# Substitutions in a minibinder against a HIT family hydrolase

The target is a HIT family hydrolase from *Alteromonas mediterranea*.

Target sequence: MFSLDSRLHNDTFFVCDLSLCRVLLMNDRQFPWLILVPMKNDIAEIIDLTEKEQITLLKESALASKAMMNLFSPLKLNVAALGNVVRQLHVHHVARFDTDCAWPKPVWGNQPTVAYETSDAQARVASIREWFEQNA

Starting binder sequence: SLFDMSNPKLAKAFINMRAYLQDKFGVDASDMDPENMTEESLEALAEKYGPDAADALDHNLKEYGLK

Structure prediction before any mutation:
Amino acid sequence: MFSLDSRLHNDTFFVCDLSLCRVLLMNDRQFPWLILVPMKNDIAEIIDLTEKEQITLLKESALASKAMMNLFSPLKLNVAALGNVVRQLHVHHVARFDTDCAWPKPVWGNQPTVAYETSDAQARVASIREWFEQNA
Amino acid sequence: SLFDMSNPKLAKAFINMRAYLQDKFGVDASDMDPENMTEESLEALAEKYGPDAADALDHNLKEYGLK
């Protein structure tokens, strides 16, 4: 009985579930931004997963990174797990451009989010889900 | 329609519910038009995609306070 943290739920759109991770789109149109959450309870740190699950997490993070590179052609990806506010382990994958509004700073704690317009969120969720459907 | 897409909370709920049903049950996006989500269209959706899809639909509606 996996339970997603309410803040993660409230701040994101559902994209799809992989074998281990739920894939979420952060509701900030300023950056293409996926979050992977291992669908297991009481996981705060990578080492709370079994070694097999840690390997699966890395493979699914790599798959998400391939999706991001293919769909958005970023200059760089920022991949991070930051758990000071939301303790549940979640791994960010943020597409970065030297033209984005935070470059070269990290996106965390830098400026307020800007929510997607509804149609744009629908389109981006669909594009990402379809990529995973065809490549996972 | 059960979903007022000008309301951000309801719009997010619809986006999430449609993506979830597509991911879990292969529901065609054309079967979930936000401007035509009525009790009748939801019943038709449940009949077309089966009891597990109907249960997921009911759960999502309750989670978002629509049922």

All structures and changes in binding here are computed, not measured.

## D23M/K24H

What happens when D23M/K24H replaces two charged residues in the binder's first helix?

Result: A large predicted loss against the starting design. Binder D23 originally touches target F14 and C16 and hydrogen-bonds to the backbone of target D17, while binder K24 forms a salt bridge with D17. The candidate cannot be placed reliably. Losing those polar links may outweigh any relief from repulsion between the aspartates.

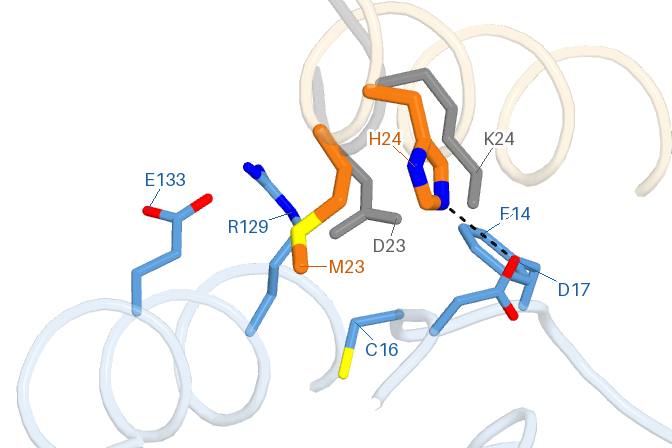
D23M/K24H near target F14, C16 and D17, with old side chains gray, new ones orange and target residues blue. Only one of the repeated predictions is pictured each time, with dashes for its possible hydrogen bonds; the text counts only contacts that most of the models share.

## A19S/Q22N

How does A19S/Q22N, adding a hydroxyl and shortening an amide side chain in helix 1, fare?

Result: The candidate is predicted to bind far worse. In the working design, A19 rests against target F14 and Q22 against target R129. The new contacts are uncertain, and neither substitution can be blamed alone.

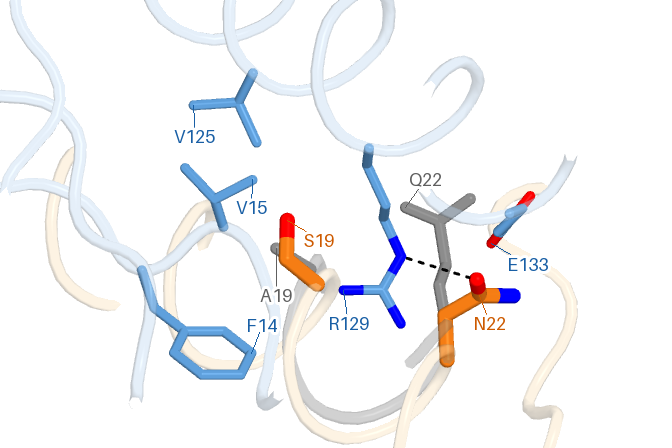
A19S/Q22N with target F14, V15 and R129.

## N16F/Y20V/D23Y

What does N16F/Y20V/D23Y do by redistributing aromatic rings along helix 1?

Result: It underperforms greatly in silico. All three original residues touch target F14, and binder N16 and D23 hydrogen-bond to the backbone of the target's strand. No dependable binding mode emerges, perhaps because rings cannot reproduce those bonds.

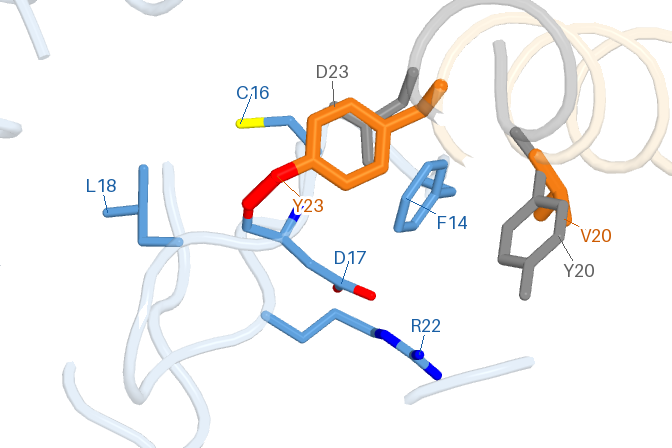
D23Y and Y20V with target F14, C16 and D17.

## K12R/I15F/N16Q

How do the larger side chains of K12R/I15F/N16Q affect helix 1?

Result: A much weaker binder is expected. Binder K12 ordinarily bonds to the target backbone at H9 and T12, and N16 at F14, while I15 lies against target F13, T118 and Q122. Extra bulk may disturb this fit, though the candidate's placement is uncertain.

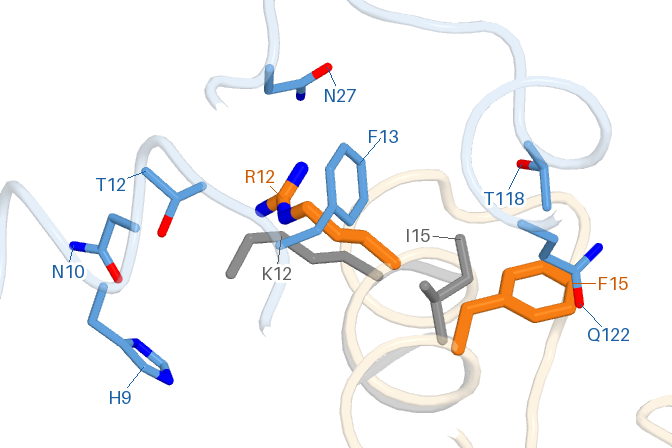
K12R and I15F laid onto the earlier design's pose, with target H9, T12, F13 and Q122.

## L10Q/Y64L

What follows from L10Q/Y64L, in helices 1 and 3?

Result: A predicted gain, and this becomes the working design. Binder Y64 touched and hydrogen-bonded to target H9, whereas L64 has no lasting target contact, and neither does leucine or glutamine at binder position 10. The tyrosine's bond appears dispensable, but the contacts do not explain the gain.

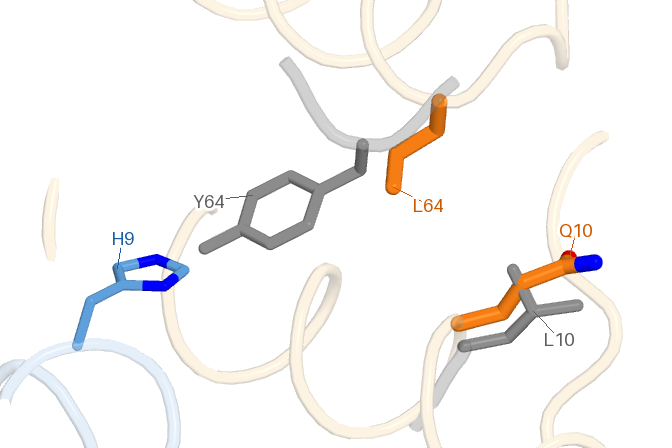
Y64L/L10Q with target H9.

## K12R

Can K12R alone, which keeps the positive charge, change the prediction?

Result: Yes, the candidate is predicted to bind much worse. Binder K12 lies against target N10 and F13 while bonding to the backbone of H9 and T12. With arginine, the complex is poorly defined. Its broad guanidinium group probably fails to fit where lysine's compact amine does.

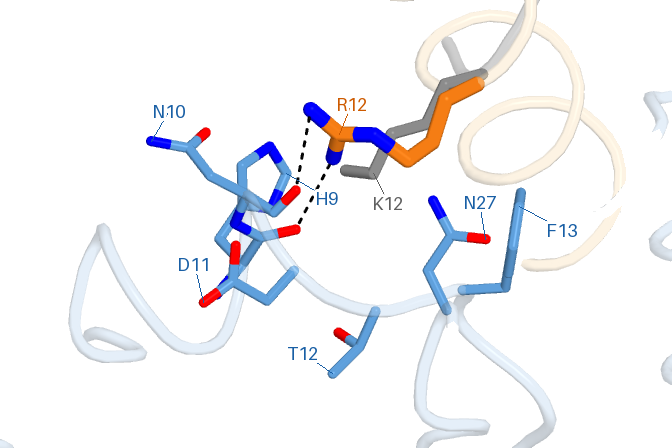
K12R with target H9, N10, T12 and F13.

## K9E

What does the charge reversal K9E do in helix 1?

Result: Predicted binding is about the same, so K9 stays. Neither side chain keeps contact with the target, which may explain the indifference.

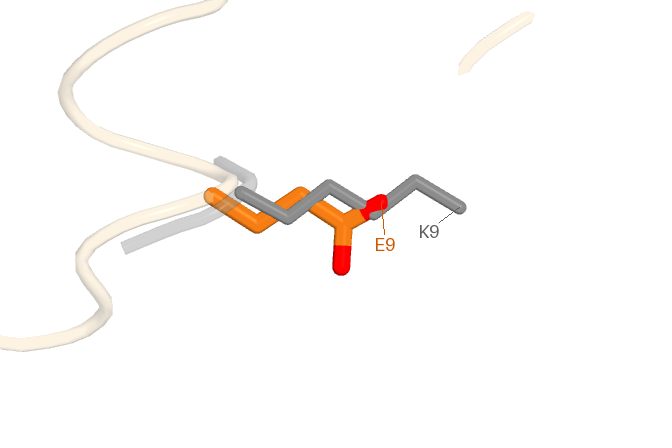
K9E, with no target residue close enough to draw.

## M5S/I15M

How does M5S/I15M, changing a loop and helix 1, compare?

Result: It brings a large predicted loss, with no reliable placement. Binder M5 only grazes target T118 and Q122, while I15 sits against both and against target F13. Flexible methionine may fill that space less well than branched isoleucine, although M5S could contribute.

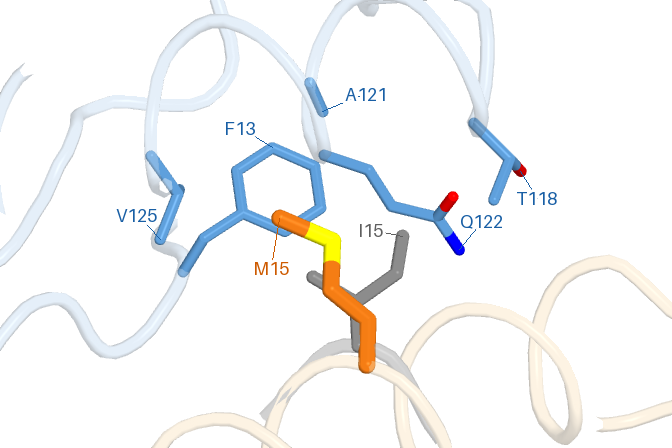
I15M with target F13, T118 and Q122.

## K12T/N16E/Q22K

What happens when K12T/N16E/Q22K rearranges the charges on helix 1?

Result: The candidate is expected to be a far weaker binder, and its contacts are unresolved. Threonine lacks lysine's reach toward the target backbone, and glutamate lacks the hydrogen-bond donor that asparagine offers target F14. Binder K22 would also put a positive charge near target R129. Any of these could matter.

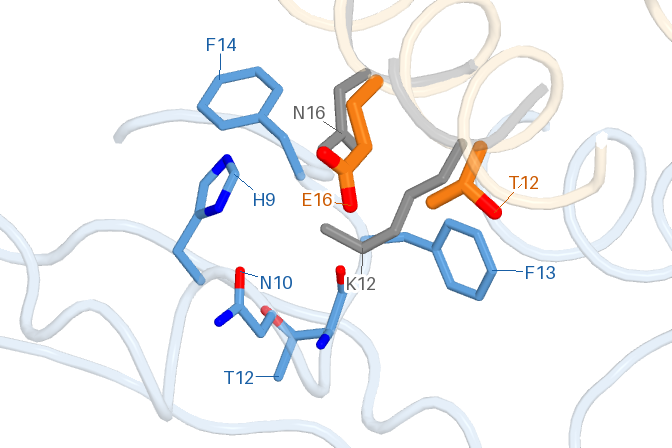
K12T and N16E laid onto the earlier design's pose, with target H9, T12 and F14.

## K12R/A19R/P51R

How does K12R/A19R/P51R fare, placing arginines in helices 1 and 3?

Result: It underperforms by a wide margin in silico, with no trustworthy arrangement. K12R alone already produces a large predicted loss. Arginine may also crowd target F14 where binder A19 sits, while binder P51 has no regular target contact to lose.

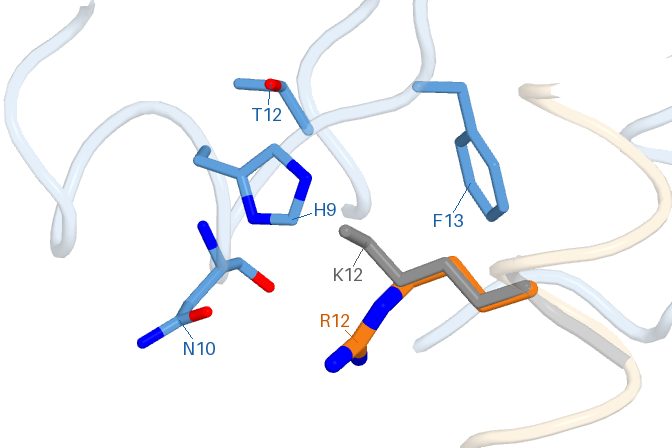
K12R laid onto the earlier design's pose, with target H9, N10, T12 and F13.

## R18E

What comes of reversing a helix 1 charge with R18E?

Result: The candidate outperforms the working design in silico and replaces it. Both arginine and glutamate hydrogen-bond to target Q122. New hydrogen bonds appear elsewhere, from binder K12 to the backbone of target N10 and from binder Q22 to target R129. Glutamate may let the helix settle more favorably.

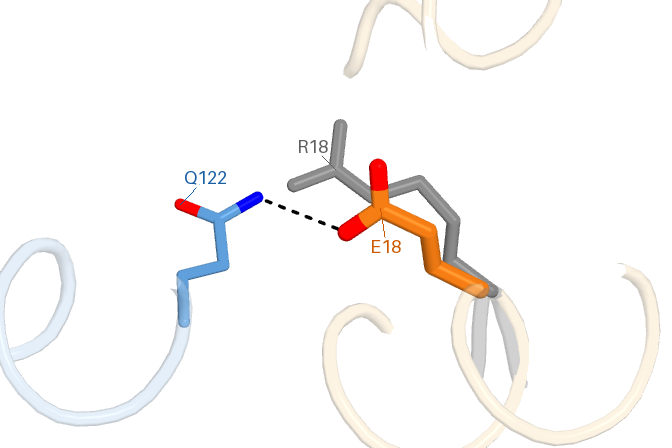
R18E with target Q122.

## K9E with E18 in place

Does K9E behave differently now that the binder carries E18?

Result: Predicted binding is again essentially unchanged, and K9 remains. Position 9 still makes no persistent target contact. Binder A11 gains a contact with target T118, without evident benefit.

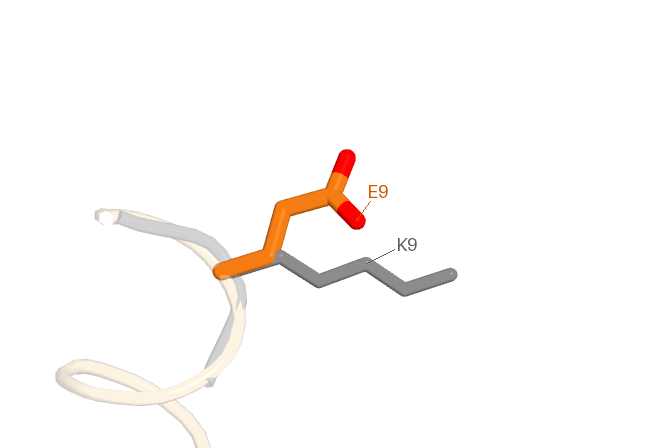
K9E, with no target residue near enough to show.

## Q22M/S41V/N60F

What does Q22M/S41V/N60F do by adding a hydrophobic residue to each of three helices?

Result: It is predicted to bind better, and all three substitutions carry forward. Binder M22 loses glutamine's hydrogen bond to target R129 but still lies against it, plausibly along arginine's hydrocarbon stretch. Binder positions 41 and 60 have no lasting target contact before or after, though they might affect the fold. No single substitution can take the credit.

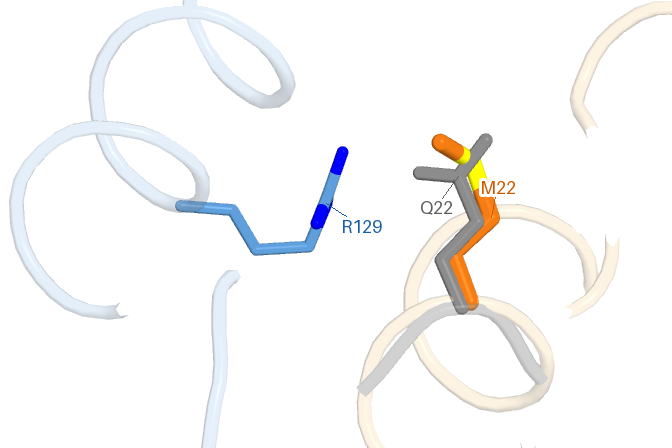
Q22M with target R129.

## A19W

How does A19W, putting a large ring on helix 1, compare?

Result: The predicted loss is large. Binder A19 meets target F14 with just a methyl side chain, and the tryptophan candidate finds no convincing placement. The space probably cannot accommodate that bulk.

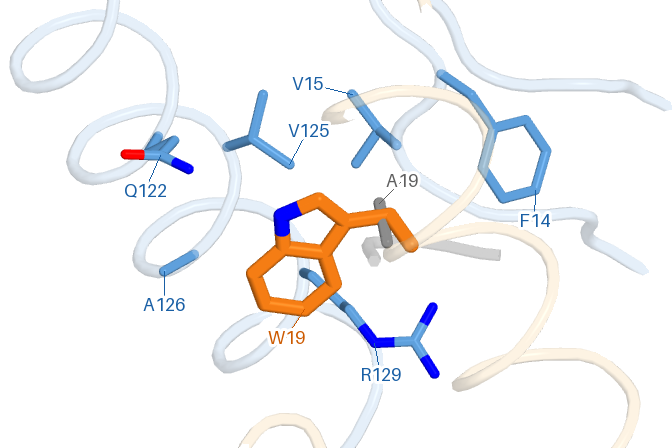
A19W with target F14, V15, V125 and R129.

## N16M

What happens when N16M trades a helix 1 amide for a nonpolar chain?

Result: This candidate is predicted to bind far worse. Binder N16 touches target F14 and bonds to its backbone, whereas M16 touches target H9 instead. Binder K24 also comes near the like-charged target R22. Together, these changes suggest that asparagine helps hold the helix in register.

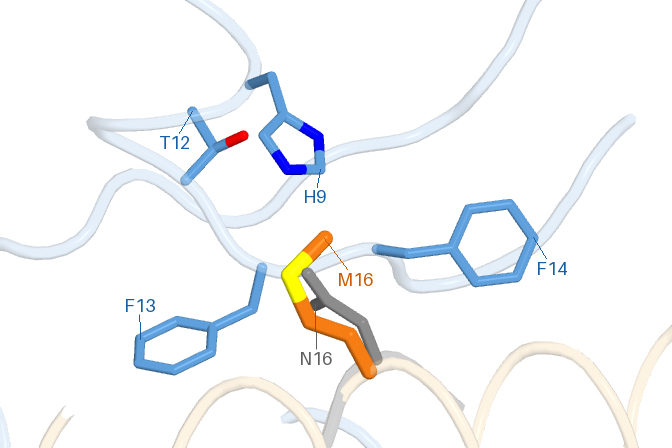
N16M with target H9, T12, F13 and F14.

## M22Q/D31E/H59F

How does M22Q/D31E/H59F fare, restoring glutamine while changing a loop and helix 3?

Result: It is expected to be a weaker binder and is not kept. Binder Q22 touches target R129 as M22 does, without recovering its earlier hydrogen bond. Binder positions 31 and 59 lack regular target contacts in either form, so the contacts leave the cause open.

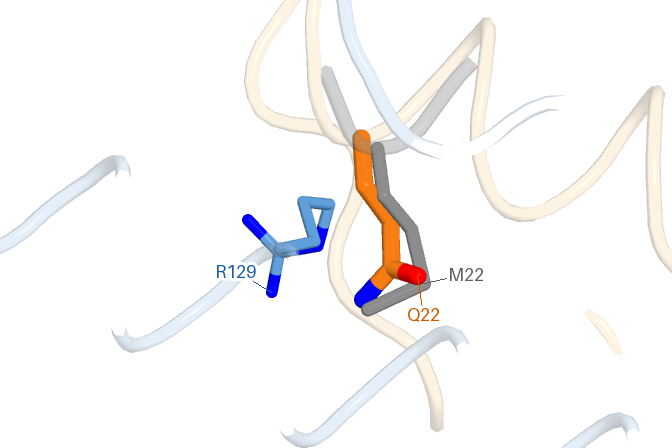
M22Q with target R129.

## I15L/A19I/Y20F

What does I15L/A19I/Y20F do by reshaping the hydrophobic surface of helix 1?

Result: It underperforms heavily in silico. In the working design, I15 meets target F13, T118 and Q122, while A19 and Y20 meet target F14. The new contacts cannot be assigned. Crowding at position 19 would agree with A19W, but the other substitutions may contribute.

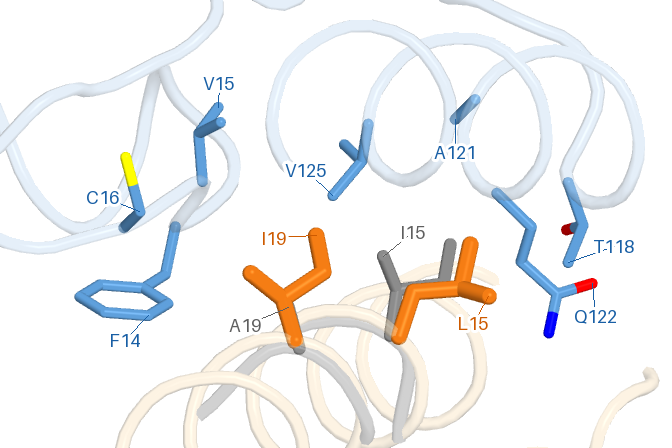
I15L and A19I laid onto the earlier design's pose, with target F14, T118, Q122 and V125.

## The final design and what the target favors

The best design carries L10Q/R18E/Q22M/S41V/N60F/Y64L. It is predicted to bind far better than the start, with a confidently modelled interface.

Final binder sequence: SLFDMSNPKQAKAFINMEAYLMDKFGVDASDMDPENMTEEVLEALAEKYGPDAADALDHFLKELGLK

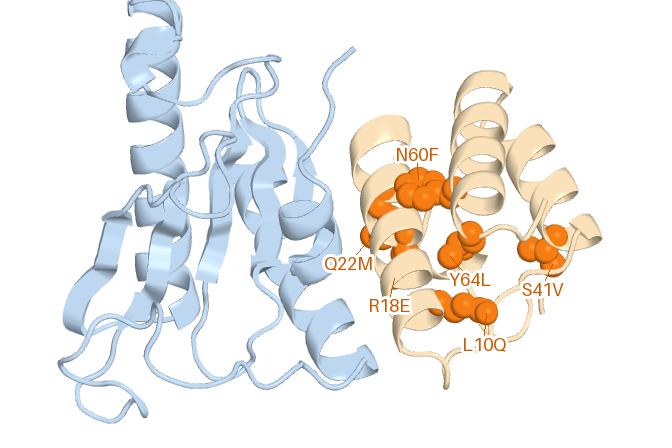
The final complex, with the target pale blue, the binder pale orange and side chains that differ from the start as orange spheres.

The predictions favor a binder whose first helix lies along the target's T12 to D17 strand and reaches the helical residues T118, Q122 and R129. The clearest preferences are lysine at binder position 12 and asparagine at 16, both bonding to the target backbone, and a small alanine at 19 against target F14. At binder position 18, glutamate is favored over arginine beside target Q122.

Support for other binder positions comes only from combined substitutions. It points to branched I15 against target F13, aromatic Y20 against target F14, methionine at 22 along target R129, and D23 and K24 as polar partners of target D17. Binder A11 also touches target T118, but is untested.

The predictions argue against arginine at binder position 12, giving up the backbone bond at 16, and adding bulk at 19. They leave more freedom away from the interface, where position 9 accepts either charge.